# Side-chain substitutions in a minibinder against ChiA1-BD-binding domain protein

The target was ChiA1-BD-binding domain protein, possibly a single domain of it: MSLTNNQKQLIELVSSMLPTAPAEIAQKNVDWYKQWSAGEKLSVGDRRAYEGILYEVVQAHTMQSGWEPPNVPALFKRVWTEEWPEWAQPTGAHDAYAKGAKVTHNGKKWISTADNNVWEPGVYGWEEIE

The starting design was an 88-residue helical minibinder: DAMRKMFEKMKKSLLKAFKEYADKKILKRLEKLLDENEDVMVKAMRRAFKERYGDDFGDPDDIDIDDYSLSDISEVFLEALELLAALA

The two are predicted to dock like this:
């Protein structure tokens, strides 16, 4: 005997909603997505979680050790990224902001006007937008 | 039963996730479908749990569900849906 109509509808509803959830909502609910693991065969559009970040497959492949999503931007893209991430105090040259970098700070949006920007928005080196 | 508790926790999480983007009509339908299919889902989840965690974890009915993350629970549920779809 095949599945009941109600069972088919449940499977269809859940299976359709996860791949199509809006990007920010999908990232907020990352626990709903299967974890990345080596050895799994992936298709374009599949979504997998890795270290709390949701990724989408952009090229079909079989996952391998060493091909974790952050390491292979040719195979995965983040589902959602903040356009204006919260400003964080840089600790050195490696995490200083570039000219044109976008941040949120004190409820306002800022664009960096300096290279190697280690300054707090509102003090120096940032132009307030809006 | 542990699997039934796991299903209930999963149901709450799923409805909460969809509340953020689905309208009330869709949420009501999802809740009704989950409730009407609880017994078959619990059975499928028991099978999925055993396949995922193997013999070393013993009887699924004897587990403490508080030892399992929401991510673990979601994977068991989704694997159970796959098992149902494959058995049809």
């Amino acid at each position: 005997m095949s599945l009941t109509n109600n069972q088919k509808q449940l499977i269809e509803l859940v299976s359709s909603m996860l791949p199509t959830a809006p990007a920010e909502i999908a990232q907020k609910n990352v626990d709903w997505y299967k974890q990345w693991s080596a050895g799994e065969k992936l298709s374009v559009g599949d979504r997998r979680a890795y270290e709390g970040i949701l990724y989408e497959v952009v090229q079909a492949h079989t996952m391998q050790s060493g091909w974790e999503p952050p390491n292979v931007p040719a195979l995965f893209k983040r589902v959602w990224t903040e356009e204006w991430p919260e400003w964080a105090q840089p600790t050195g040259a490696h995490d200083a902001y570039a000219k044109g970098a976008k941040v949120t700070h004190n409820g306002k949006k800022w664009i960096s006007t300096a290279d190697n920007n280690v300054w707090e928005p509102g003090v120096y080196g940032w132009e307030e937008i809006e | 039963d542990a699997m039934r508790k796991m299903f209930e926790k999963m149901k709450k999480s799923l409805l909460k996730a969809f509340k953020e983007y689905a309208d009330k009509k869709i949420l009501k339908r999802l809740e009704k479908l989950l409730d009407e299919n609880e017994d078959v889902m619990v059975k499928a989840m028991r099978r999925a749990f055993k396949e995922r965690y193997g013999d070393d974890f013993g009887d699924p009915d004897d587990i403490d569900i508080d030892d399992y993350s929401l991510s673990d629970i979601s994977e068991v549920f989704l694997e159970a849906l796959e098992l149902l779809a494959a058995l049809a």

The site ran along a target helix, polar at N6, Q7 and Q9 and largely hydrophobic from L10 to L18, then past P22 and I25 to a loop carrying D31, W32 and Y33. The binder's first helix lay against W32 and I25, its second followed the target helix, and its third reached both helix and loop.

All structures here were computed, so every effect on binding is a prediction, not a measurement. Each trial was compared with the baseline, the best design up to that point. Substitutions always refer to binder residues.

## Trial 1: E36→Y

E36→Y was predicted to diminish binding. This glutamate in helix 2 had hydrogen-bonded to target N6, whereas the tyrosine variant could not be placed reliably on the target. A bulky ring may have suited that polar edge poorly, though no contacts were available to confirm it. The starting design remained the baseline.

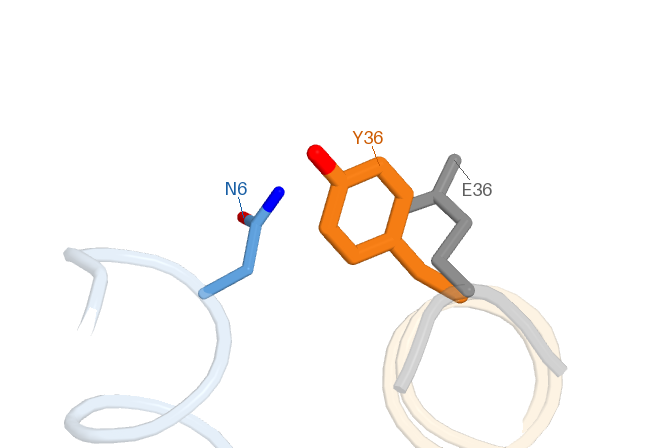
E36→Y beside target N6, with the old side chain gray, the new one orange and target residues blue. Here and below, any dashes link polar atoms that lie close in one sampled model; only those that persist from model to model count as bonds in the text.

## Trial 2: Y21→P and R29→S

Together, Y21→P and R29→S diminished predicted binding and were dropped. Binder Y21, in the loop after helix 1, had rested on target A21, P22 and I25, while R29 in helix 2 had hydrogen-bonded to target Q9. The variant had no dependable pose. Proline restricts the backbone and serine has little reach, so either could have been responsible.

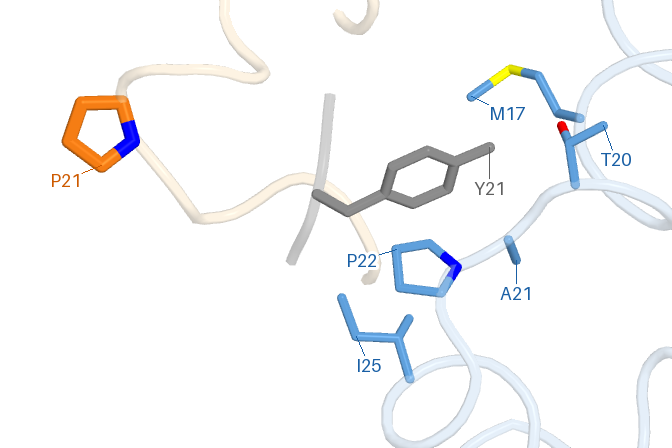
Y21→P, with the variant laid onto the earlier design's pose, near target M17, T20, A21, P22 and I25.

## Trial 3: Y21→F and E75→Q

Y21→F with E75→Q was predicted to boost binding, and the pair entered the baseline. Phenylalanine kept the tyrosine's contacts with target A21, P22 and I25, suggesting that this nonpolar patch had no need of a hydroxyl. In helix 3, position 75 switched its hydrogen bond from the backbone of target Q35 to that of Y33. Unlike glutamate, glutamine can donate to a backbone carbonyl, but the two substitutions' contributions were not separated.

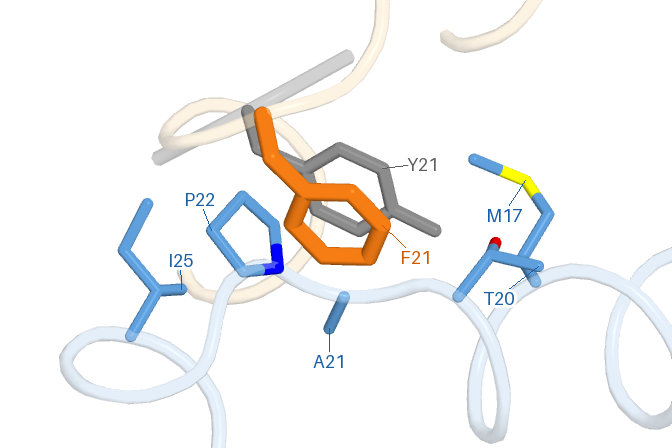
Y21→F against target M17, T20, A21, P22 and I25.

## Trial 4: E20→Q and N37→V

Predicted binding was greatly diminished by E20→Q and N37→V, which were discarded. Binder E20 in helix 1 had lain against target I25 and formed a salt bridge with target K28. N37 in helix 2 had touched target Q7 and L10 and hydrogen-bonded to the backbone of N6. Glutamine lacks the charge and valine the hydrogen-bonding group, but with no trustworthy pose, the cause stayed open.

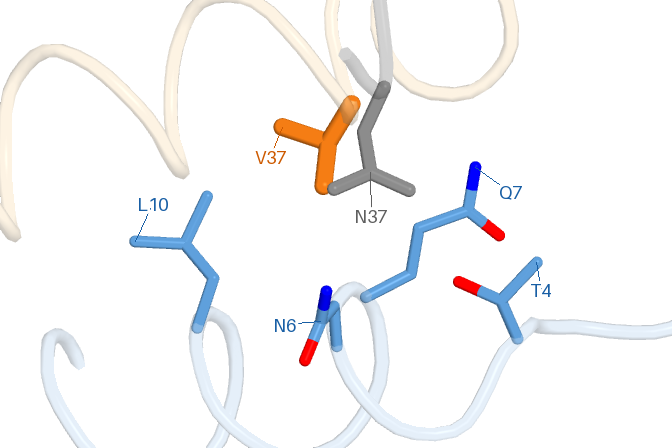
N37→V near target T4, N6, Q7 and L10.

## Trial 5: L14→Y, E20→Q and L84→Y

The combination of L14→Y, E20→Q and L84→Y was predicted to diminish binding sharply, and the baseline stood. Binder L14 in helix 1 had packed against target W32, while L84 in helix 3 only grazed target L3 and I11. No convincing complex emerged. Tyrosine might have crowded the tryptophan, although E20 again lost the charge that had paired with target K28.

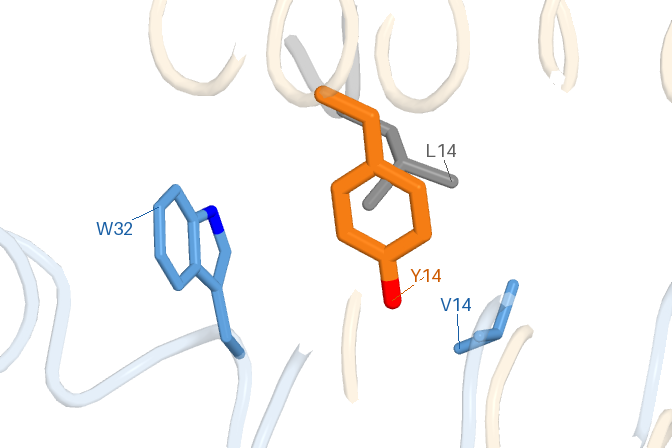
L14→Y beside target V14 and W32.

## Trial 6: L33→F, L78→Q and A85→S

L33→F, L78→Q and A85→S also greatly diminished predicted binding and were set aside. In helix 2, L33 had fitted against target N6, Q9 and L10. In helix 3, L78 had met target Y33 and A85 had met I11. The new arrangement was too uncertain to interpret, but an oversized ring or the added polarity at hydrophobic contacts could have been costly.

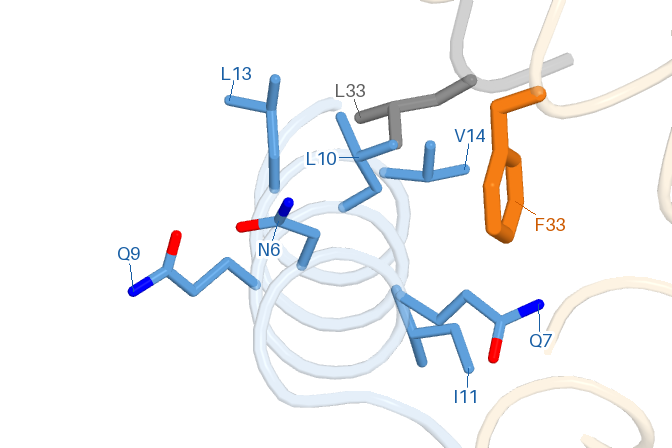
L33→F among target N6, Q7, Q9, L10, I11, L13 and V14.

## Trial 7: I26→Q, L33→A and L87→Q

With I26→Q, L33→A and L87→Q, binding was predicted to diminish, so none was kept. Alanine at 33 still reached target L10 but no longer N6 or Q9. Glutamine at 26, in helix 2, touched target M17 more than isoleucine had, while glutamine at 87, in helix 3, loosened the contact with target M1.

Binder R29 lost its hydrogen bond to target Q9 and settled against L13, and binder E36 packed against target N6. Taken with the phenylalanine variant, this hinted that leucine was a good size for position 33, though neither test isolated it.

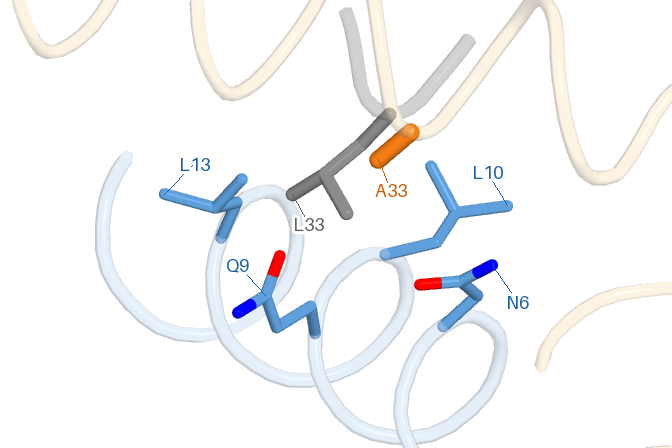
L33→A facing target N6, Q9, L10 and L13.

## Trial 8: A17→M

On its own, A17→M was predicted to boost binding, and it joined the baseline. The helix 1 alanine had touched only target N29, whereas methionine also reached L18, W32 and Y33. Its long, flexible, nonpolar side chain apparently filled room between the target's helix and aromatic loop. The gain came even though binder L81 lost contact with target L10.

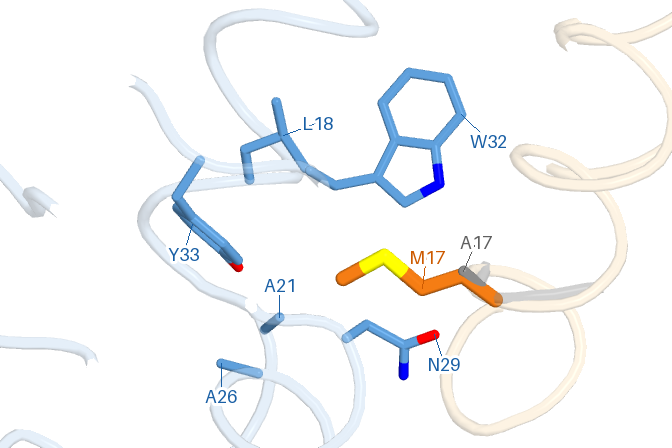
A17→M among target L18, A21, A26, N29, W32 and Y33.

## Trial 9: Q75→F, L84→M and L87→K

Three helix 3 substitutions, Q75→F, L84→M and L87→K, left predicted binding essentially unchanged and were not adopted. Phenylalanine gave up Q75's hydrogen bonds to the backbone of target D31 and Y33. Lysine only brushed target M1 and S2, where leucine had rested on L3, and binder L78 lost target Y33.

In return, methionine at 84 settled against target Q7 and I11, binder L70 touched target D31, and binder S74 hydrogen-bonded to that residue's backbone. The gains and losses may have cancelled.

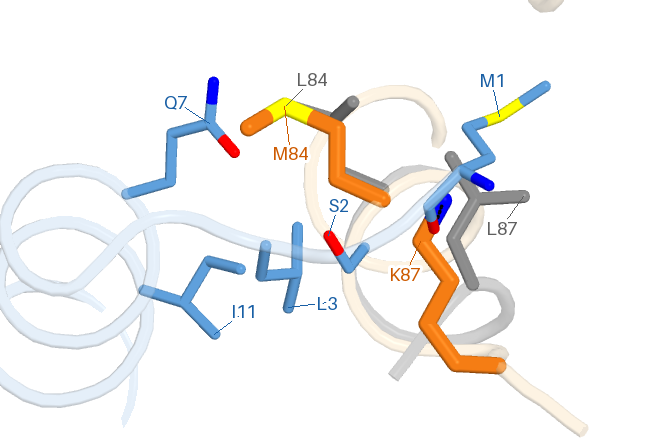
L84→M and L87→K near target M1, S2, L3, Q7 and I11.

## Trial 10: S13→F, E20→M and F21→M

S13→F, E20→M and F21→M were predicted to diminish binding severely and went no further. Binder S13 in helix 1 had both touched and hydrogen-bonded to target W32, E20 had lain against target I25, and F21 had covered target M17, A21, P22 and I25. The variant found no reliable placement. Replacing a small hydroxyl-bearing side chain, a charge and a flat ring at once left several possible explanations.

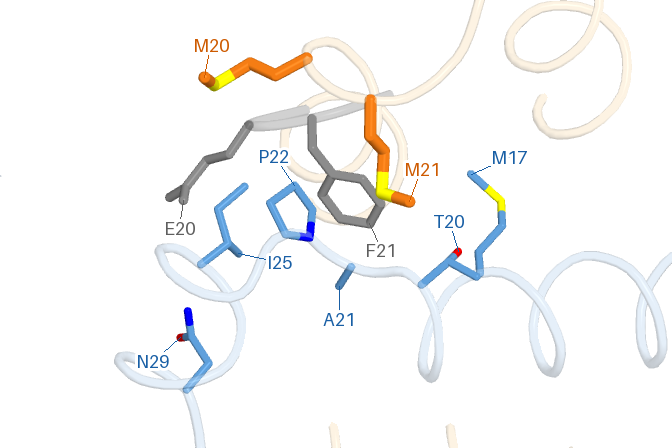
F21→M and E20→M near target M17, T20, A21, P22, I25 and N29.

## Trial 11: L78→V, L81→G and L87→I

Making L78→V, L81→G and L87→I in helix 3 diminished predicted binding, so the baseline was retained. Valine kept target W32 but fell short of Y33. Glycine scarcely reached target I11, where leucine had covered both I11 and V14, and isoleucine at 87 preserved the contact with target L3.

Binder S13 also lost its hydrogen bond to target W32, while binder L33 and A85 lost target N6 and I11 respectively. New contacts with target D31 and K34 evidently did not compensate. Thinner hydrophobic packing and glycine's poor helix propensity were both plausible causes.

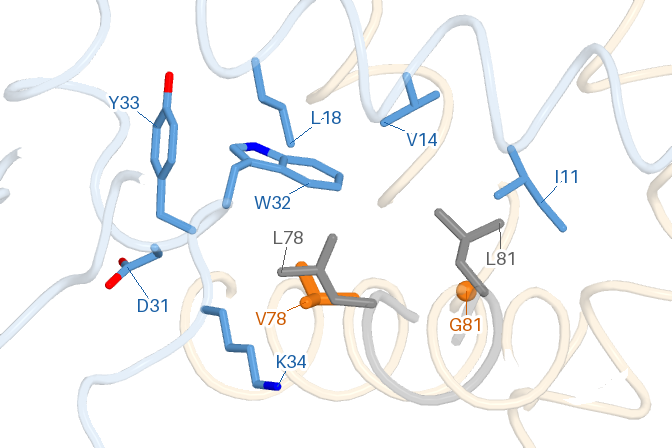
L78→V and L81→G facing target I11, V14, L18, D31, W32, Y33 and K34.

## Trial 12: V40→F, S71→R and S74→A

A boost in binding was predicted for V40→F, S71→R and S74→A, and all were carried forward. Phenylalanine in helix 2 extended valine's contact with target Q7 to L3. In helix 3, arginine added a salt bridge to the existing contact with target D31, and helix-friendly alanine stayed against target W32.

Binder L84 gained target I11 as A85 lost it, and binder N37 gave up its bond to the backbone of target N6. Broader packing and charge pairing could each have helped.

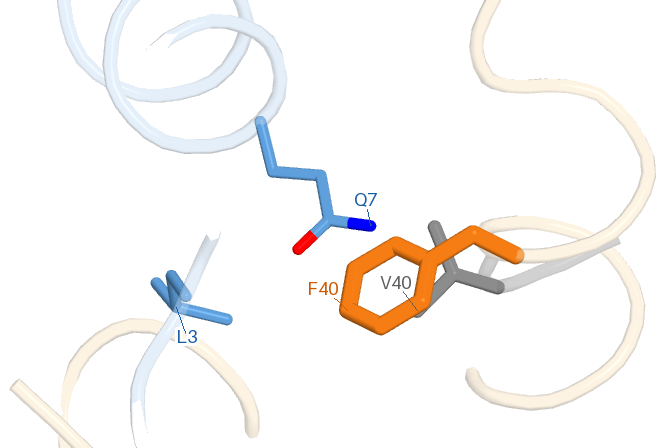
V40→F beside target L3 and Q7.

## Trial 13: K50→R

K50→R made no appreciable difference to predicted binding and was not kept. Neither residue at this helix 2 position made lasting contact with the target, consistent with a neutral exchange of one positive side chain for another.

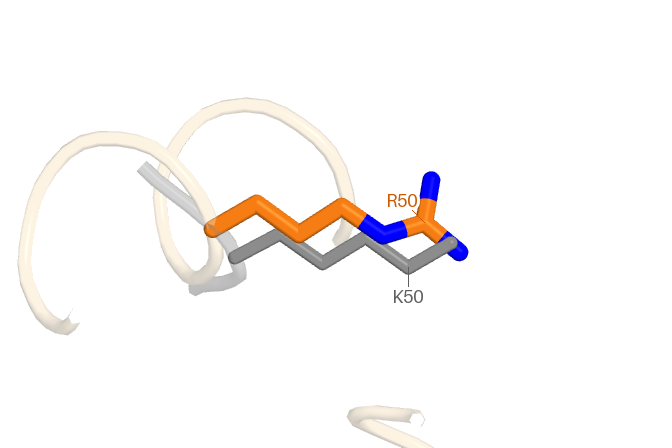
K50→R, with no target residue close enough to draw.

## Trial 14: E20→R, E36→A and F77→M

E20→R, E36→A and F77→M greatly diminished predicted binding and were rejected. Binder E20 had touched target I25, E36 had hydrogen-bonded to target N6, and F77 in helix 3 had packed against target W32. The variant's pose was unresolved. Every replacement of E20 had accompanied a large predicted loss, suggesting a preference for glutamate, but other substitutions were always present.

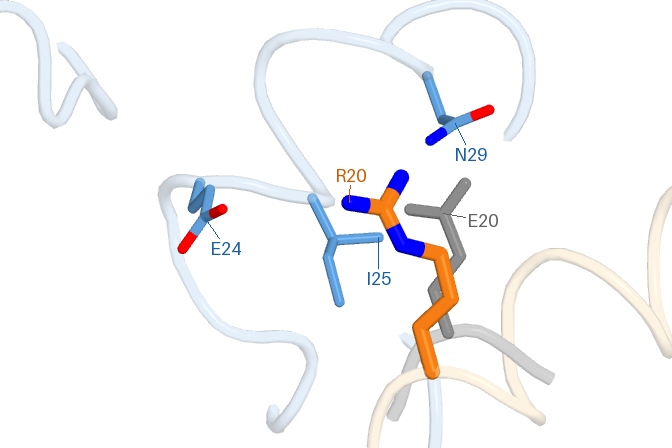
E20→R near target E24, I25 and N29.

## Trial 15: E8→R

Predicted binding held about level with E8→R, and the baseline stayed as it was. This helix 1 position had no persistent target contact before or after, which probably explained why even a charge reversal mattered so little.

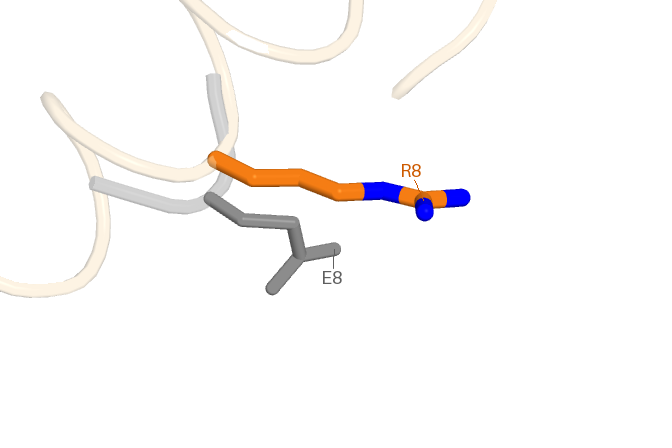
E8→R, with no target residue near enough to be shown.

## Trial 16: M10→A, M41→F and E82→D

M10→A, M41→F and E82→D were together predicted to boost binding and became part of the baseline. Alanine in helix 1 still touched target W32, and phenylalanine in helix 2 still met target L10. The shorter aspartate in helix 3 kept the salt bridge to target K34 but not the packing against it.

Nearby, binder L14 gained target V14, binder R29 took over from E36 in hydrogen-bonding to target N6, and binder N37 traded packing on target Q7 for a hydrogen bond. The substituted residues' own contacts did not explain the gain, which may have reflected a small shift in fit.

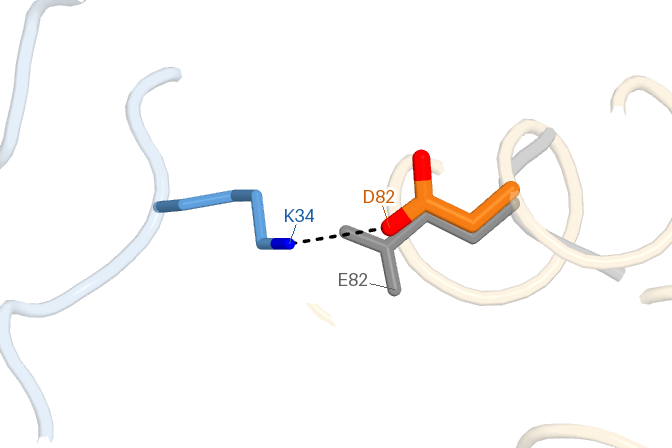
E82→D beside target K34.

## Trial 17: M17→R, F21→L and F77→Y

M17→R, F21→L and F77→Y were predicted to diminish binding greatly and were not retained. Arginine touched only target N29, giving up methionine's contacts with L18, W32 and Y33. Leucine at 21 kept target A21, P22 and I25 and added target M17, while tyrosine at 77 stayed on target W32.

Binder F18 gained target W32, but binder E20 and I26 lost target I25 and M17 respectively. A charged group at the largely nonpolar spot facing position 17 seemed the likeliest problem, although it was not tested alone.

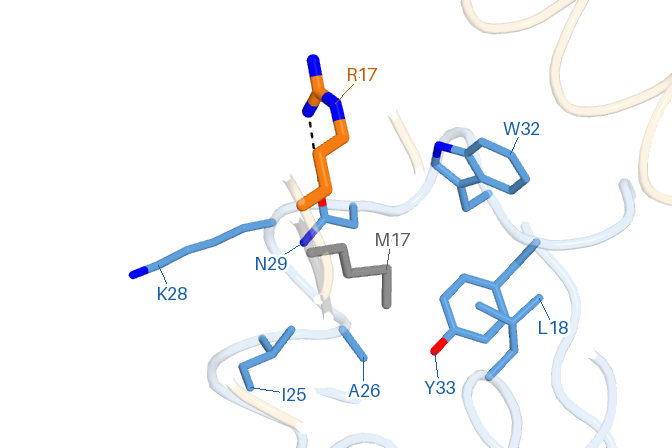
M17→R among target L18, I25, A26, K28, N29, W32 and Y33.

## The final design

The best design came from trial 16 and carried M10→A, A17→M, Y21→F, V40→F, M41→F, S71→R, S74→A, E75→Q and E82→D. Its interface was modeled with confidence, and its predicted binding was far stronger than the starting design's.

Final sequence: DAMRKMFEKAKKSLLKMFKEFADKKILKRLEKLLDENEDFFVKAMRRAFKERYGDDFGDPDDIDIDDYSLRDIAQVFLEALDLLAALA

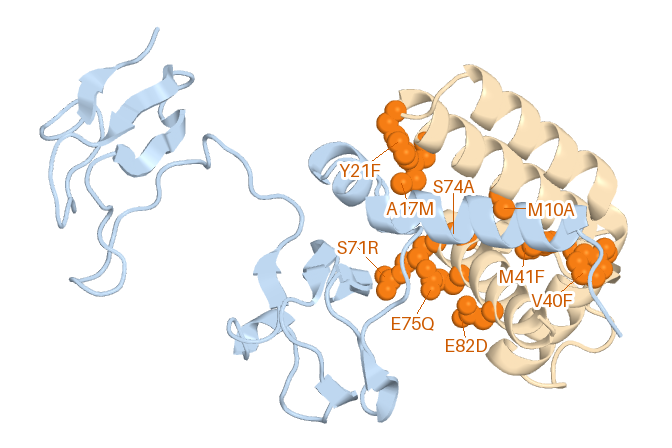
The whole final complex, with the target pale blue, the binder pale orange and side chains that differ from the start as orange spheres.

## What this target wants from a binder

The predictions favored a close, mostly nonpolar fit around target W32, supplied by binder A10, L14, M17, A74, F77 and L78, with S13 adding a hydrogen bond. A long, uncharged side chain at binder position 17 had the clearest support, since methionine there was the only isolated gain.

They also favored hydrophobic cover along the target helix, with binder L33, L34 and F41 on L10, and L81 on I11 and V14. Aromatic rings suited binder position 40, against target L3 and Q7, and position 21, against target A21, P22 and I25.

At the edges, the favored design had polar partners: binder R29 and N37 for target N6, Q7 and Q9, R71 beside target D31, Q75 for the loop backbone, and D82 for target K34.

The predictions argued against tyrosine at binder position 36. More tentatively, because these came in combinations, they disfavored replacing E20, resizing L33, trimming L78 or L81, and putting a charge at 17. The substitutions at 8 and 50, away from the interface, offered no predicted gain.